# Shaping a nanobody against ArsD

Our target was ArsD, the arsenical resistance operon trans-acting repressor from Eubacteriaceae. The site was a mostly helical surface, with hydrophobic side chains lying among polar and charged ones.

The target sequence: MAKIEIFEPELTCVDGVCQMGENADLARINDMVASFADDGWDIVRHNLTMDPSAFVENRTIGTLLVEKGNSVLPVTLVNGKIVKMREYPSALEFVKWFSGETN

The starting nanobody: EVQLVESGGGLVQPGGSLTLSCAASGSISSIEATAWYRQAPGKKRELVAGIDNDGGAGYMDSVKGRFTISRDNAKNSVYLQMNSLRAEDTAVYYCAAAVYLGGRYKLYWGQGTLVTVSS

Here is the predicted structure of the unmutated complex.
Amino acid sequence: MAKIEIFEPELTCVDGVCQMGENADLARINDMVASFADDGWDIVRHNLTMDPSAFVENRTIGTLLVEKGNSVLPVTLVNGKIVKMREYPSALEFVKWFSGETN
Amino acid sequence: EVQLVESGGGLVQPGGSLTLSCAASGSISSIEATAWYRQAPGKKRELVAGIDNDGGAGYMDSVKGRFTISRDNAKNSVYLQMNSLRAEDTAVYYCAAAVYLGGRYKLYWGQGTLVTVSS
């Protein structure tokens, strides 16, 4: 089963309410990730604000951020390999990663 | 329950054409994305083509220019037009899709349809 990790930028907090943005794409990704995780797919999110230790412990992410800076976030890893930068995954990308990887 | 059903497979001569379809059976809100895979005997499953909900499509190099993926949202169906078929295209073809149903996204996988390209 493919393991998907999405490393996300810092949360924006206003008056005690924290979020990573308000565009429709982020709402879609929240719903999709929650749906897939509830169905038992191996998908996790690491937010730089809420889970900074994940960014330190992952050498692939650490090297990437040193080379390109935090502006590459969000970054998606599949089985530890970078597959997407600067954008959240599309619906098609989730289908491809969950359905086609049996190695 | 929702199922993805592939159809359109069969025996065809080299150079021939087939149209595969992937249709959702049951009541769904939408198909968000679909990918076609194929698996030949003794080989690993490989991605052939995919289409997103905005119509953006992609293909593996060996089928580019020969295969076309399209969607019909009114029928909750996705099609793979296969032209200029070759012996190496012989495989079981599967569709997988992210489907929106009941306020949730779910991934479904079809049973497969056999395509045989043989003289």

Every structure and binding effect described here was predicted by computer, not measured. Residues are numbered sequentially along each chain, with no antibody numbering scheme. In each trial, a script edited the template, meaning the best design so far.

## CDR3, away from the contacts

Trial 1 changed the binder's glycine 103 to arginine. This CDR3 glycine had no lasting contact with ArsD. The arginine form was predicted to grip the target less tightly. It could not be placed reliably, and the contacts offered no explanation.

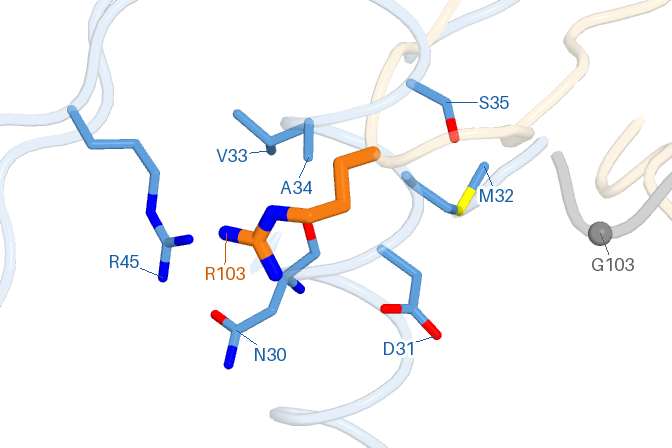
Glycine 103 (old side chain, gray) to arginine (new, orange), overlaid on the template's pose near target Asp31, Met32 and Ser35 (blue). Only one of the repeated predictions is pictured each time, with dashes for its possible hydrogen bonds; the discussion ignores those that don't recur across predictions.

## CDR1 and CDR2 against target Leu92

Trial 2 changed aspartate 52 to threonine in CDR2. The aspartate hydrogen-bonded to target Ser90 and rested against Leu92. For this variant, the predicted affinity declined sharply. No dependable pose emerged; perhaps a hydroxyl could not stand in for the carboxylate.

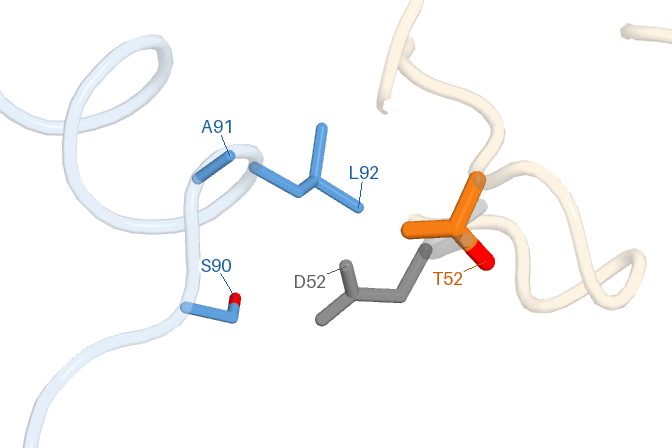
Aspartate 52 to threonine, with target Ser90, Ala91 and Leu92.

Trial 3 changed alanine 33 to valine in CDR1, where the alanine nestled against target Ala91 and Leu92. Per the model, this probably lowered affinity a great deal. The binding geometry became uncertain, and a branched side chain may have been too much for a space that suited a methyl group.

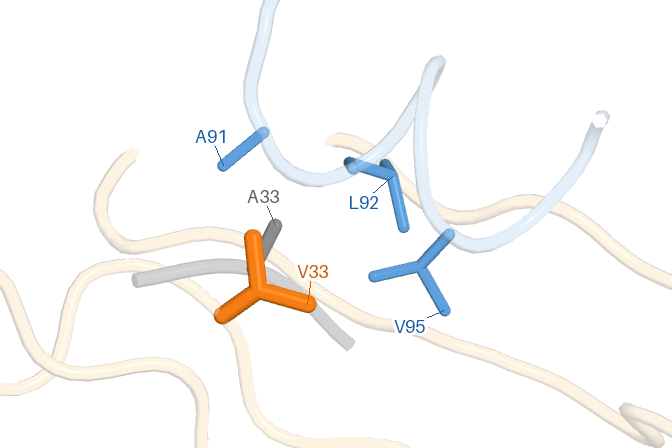
Alanine 33 to valine, with target Ala91, Leu92 and Val95.

## CDR3 at the acidic patch

Trial 4 changed arginine 104 to leucine. The arginine formed a salt bridge with target Asp39, lay against Asp38 and hydrogen-bonded to the backbone of Ser35. The computed verdict was strongly unfavorable. Leucine's contacts could not be assigned, but losing both charge and hydrogen-bond donors beside an acidic patch was a likely cause.

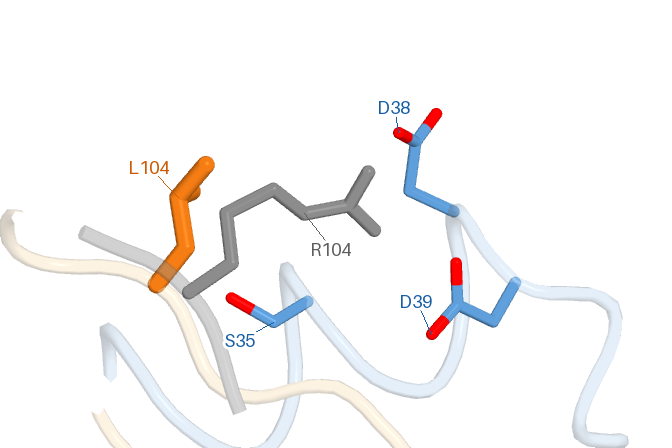
Arginine 104 to leucine, with target Ser35, Asp38 and Asp39.

## Around target Ser90 to Val95

Trial 5 changed isoleucine 51 to leucine, at a CDR2 position that only grazed target Leu92. The leucine form was expected to hold the target less tightly. It grazed Leu92 in the same way, so the contacts did not explain the loss.

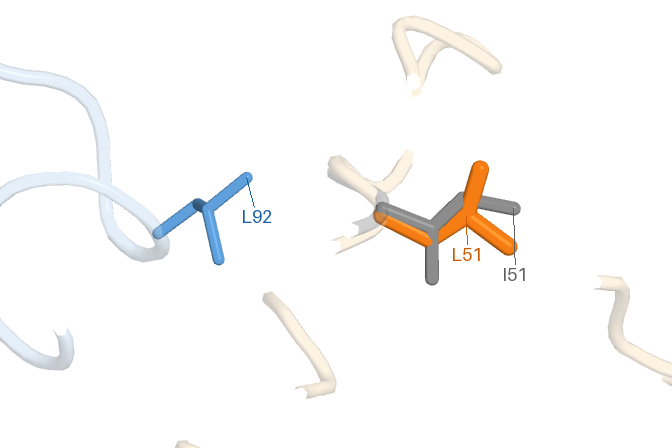
Isoleucine 51 to leucine, with target Leu92.

Trial 6 changed aspartate 52 to phenylalanine, revisiting the partner of target Ser90 and Leu92. The modelled affinity fell steeply. There was no trustworthy pose, though the ring could not have kept the hydrogen bond to Ser90 and may have crowded its neighbors.

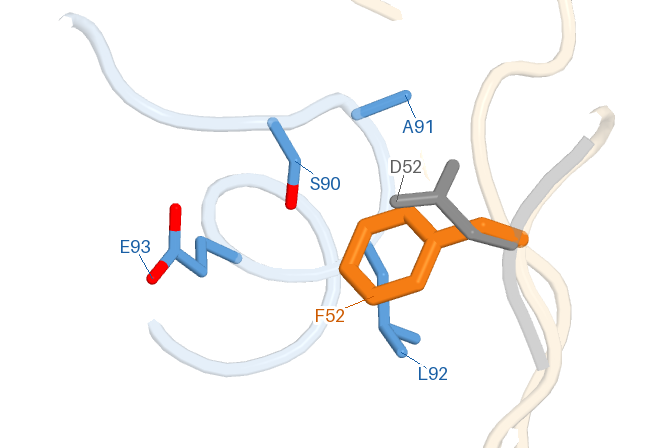
Aspartate 52 to phenylalanine, overlaid on the template's pose near target Ser90, Leu92 and Glu93.

Trial 7 changed alanine 97 to tyrosine at the base of CDR3, where the alanine brushed target Val95. According to the model, this probably lowered affinity. The complex was poorly defined, possibly because the ring had too little room.

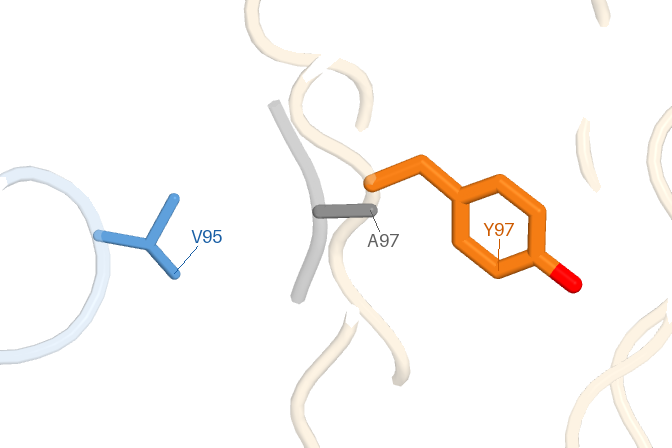
Alanine 97 to tyrosine, with target Val95.

Trial 8 changed glutamate 32 to phenylalanine in CDR1. The glutamate made only glancing contact with target Ala91. The prediction came out heavily against the edit. No reliable pose remained, and so faint a contact hardly explained the loss; the glutamate's charge may have mattered.

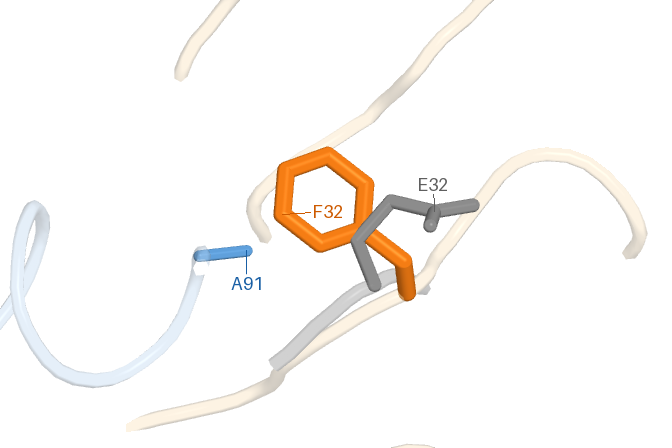
Glutamate 32 to phenylalanine, with target Ala91.

## CDR3 along target Asp31 to Asp39

Trial 9 changed arginine 104 to threonine, replacing the side chain that met target Ser35, Asp38 and Asp39. The threonine form was predicted to grip far less tightly. Its placement was unclear. Since a small polar residue fared badly, as leucine had, the position probably needed reach and positive charge.

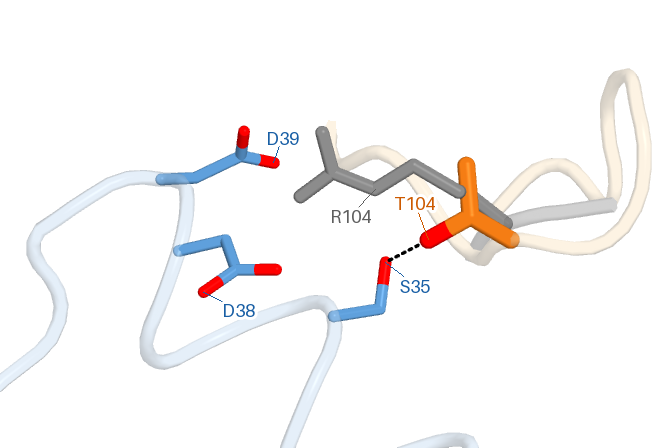
Arginine 104 to threonine, with target Ser35, Asp38 and Asp39.

Trial 10 changed tyrosine 105 to histidine. The tyrosine lay across target Asp31, Met32 and Phe36, while its backbone hydrogen-bonded to Ser35. For this variant, the computed affinity dropped sharply. The new contacts were uncertain, but a smaller, more polar ring would plausibly cover that surface less well.

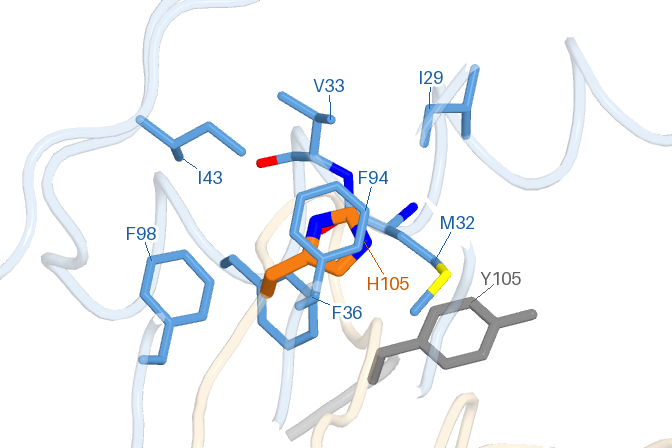
Tyrosine 105 to histidine, overlaid on the template's pose near target Met32, Phe36 and Phe98.

## CDR2 at target Ser90

Trial 11 changed aspartate 52 to valine, again at the contact with target Ser90 and Leu92. Per the model, this probably cost much of the affinity. No convincing pose was found. Threonine, phenylalanine and valine all lacked the carboxylate, suggesting that its hydrogen bonding was what counted.

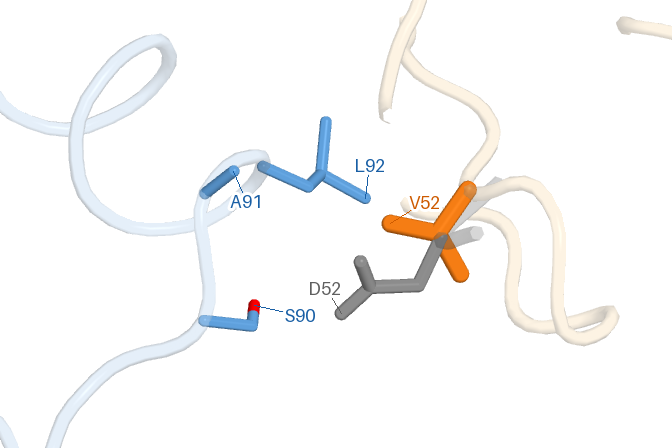
Aspartate 52 to valine, with target Ser90, Ala91 and Leu92.

## CDR3 over the hydrophobic patch

Trial 12, still working from the starting design, changed leucine 107 to phenylalanine. The leucine sat against target Trp41, Val95 and Phe98. The computed verdict was favorable, and this variant became the template. Phenylalanine met the same residues, and the binder's Lys106 gained a salt bridge to target Asp39. The broader ring probably filled this aromatic-rich patch more fully.

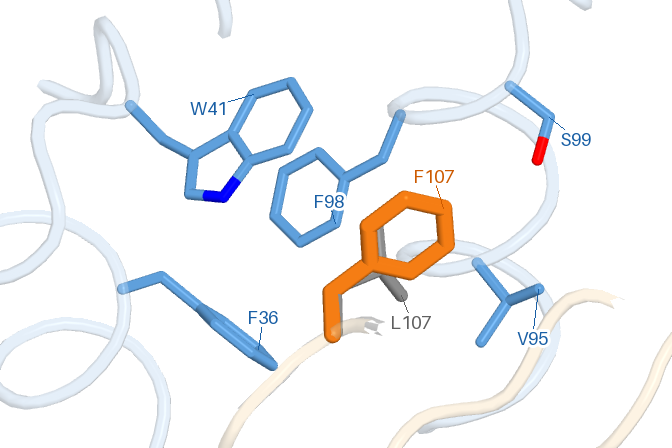
Leucine 107 to phenylalanine, with target Trp41, Val95 and Phe98.

Trial 13 changed alanine 97 to proline, where the alanine lightly touched target Val95. The proline form was expected to grip far less tightly than the new template. It had no well-defined pose. Proline may have distorted the backbone, and with tyrosine also disfavored, the position seemed to suit a small, ordinary residue.

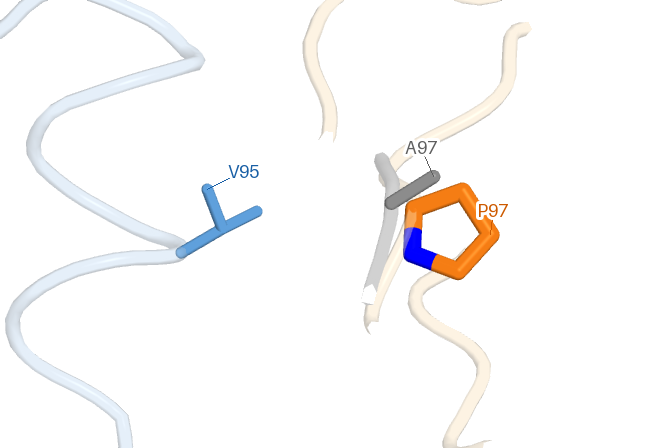
Alanine 97 to proline, with target Val95.

Trial 14 changed alanine 98 to leucine. This alanine only just reached target Phe36 and Val95. The predicted affinity improved, and the edit joined Phe107 in the template. Leucine pressed against target Phe36 and Ala91, probably filling space that alanine had left empty. Elsewhere, the binder's Tyr37 gained a hydrogen bond to target Ser99, its Asp52 gained one to the backbone of target Leu92, and its Phe107 came to rest on Ser99.

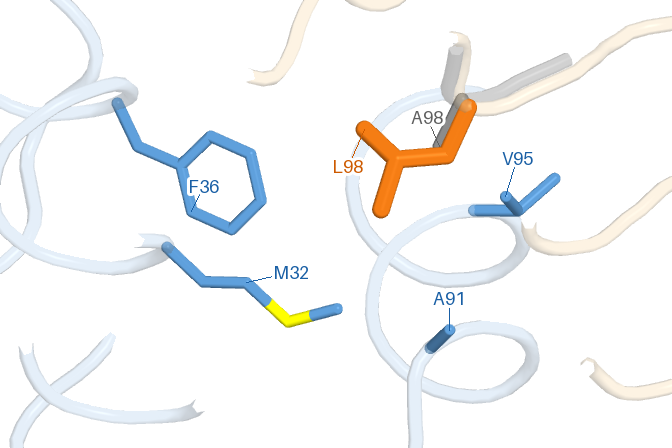
Alanine 98 to leucine, with target Met32, Phe36, Ala91 and Val95.

## The middle of the CDR3 loop

Trial 15 changed tyrosine 105 to isoleucine, replacing the residue that covered target Asp31, Met32 and Phe36 and bonded through its backbone to Ser35. By the model's account, this probably lowered affinity severely. The variant could not be positioned with confidence. Taken with histidine, it suggested a need for a large aromatic side chain.

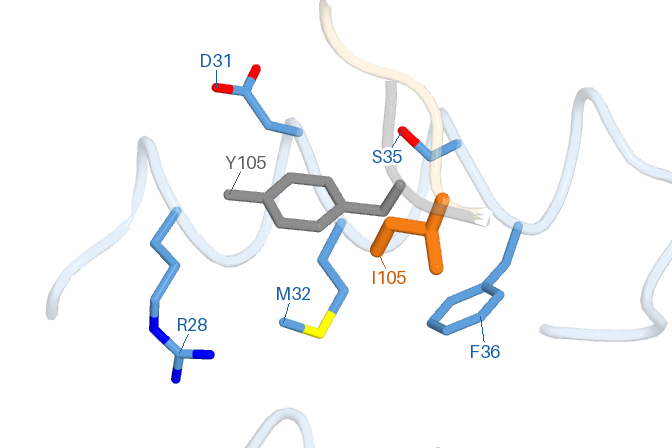
Tyrosine 105 to isoleucine, with target Asp31, Met32, Ser35 and Phe36.

Trial 16 changed glycine 103 to arginine, now in the template carrying Leu98 and Phe107. The glycine still had no settled contact with ArsD. The prediction was favorable, and the edit was kept. The arginine found no steady partner either, although the binder's Arg104 now leaned on target Ser35. The effect was perhaps indirect, through the loop's shape. Since the same edit had been disfavored in trial 1, its value apparently depended on the rest of CDR3.

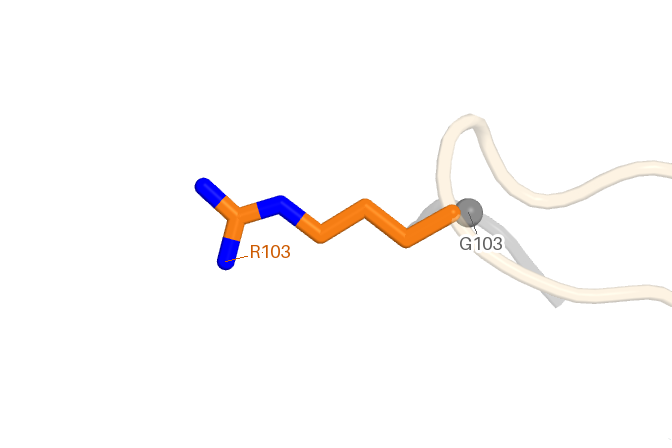
Glycine 103 to arginine, with no target residue near enough to be drawn.

## The whole interface

The best design carried alanine 98 to leucine, glycine 103 to arginine and leucine 107 to phenylalanine. It was predicted to bind far better than the start, with a confidently modelled interface.

Its sequence: EVQLVESGGGLVQPGGSLTLSCAASGSISSIEATAWYRQAPGKKRELVAGIDNDGGAGYMDSVKGRFTISRDNAKNSVYLQMNSLRAEDTAVYYCAALVYLGRRYKFYWGQGTLVTVSS

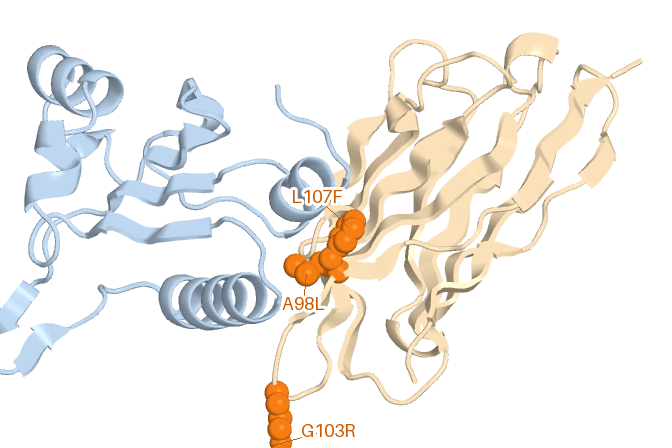
The final complex, with ArsD pale blue, the nanobody pale orange and the side chains that differ from the start as orange spheres.

So what did this target want? Over its hydrophobic patch, the predictions favored fuller nonpolar side chains: the binder's Leu98 on target Phe36 and Ala91, and its Phe107 on target Trp41, Val95 and Phe98. They also favored a large aromatic at 105, over target Asp31 and Met32, and a long, positive side chain at 104, facing target Asp39.

Outside CDR3, they favored keeping the binder's Ile51, its small Ala33 and its hydrogen-bonding Asp52. The same went for Glu32, which in the final design formed a salt bridge with target Arg28. The binder's Asn53 and framework residues Tyr37, Leu47 and Trp109 also made contact, but were never varied.

The predictions argued against bulk at binder position 33, a large side chain or proline at 97, and giving up the charges at 32, 52 and 104. They favored arginine at 103 only once Leu98 and Phe107 were in place, so an edit rejected on one template can be worth trying again on another.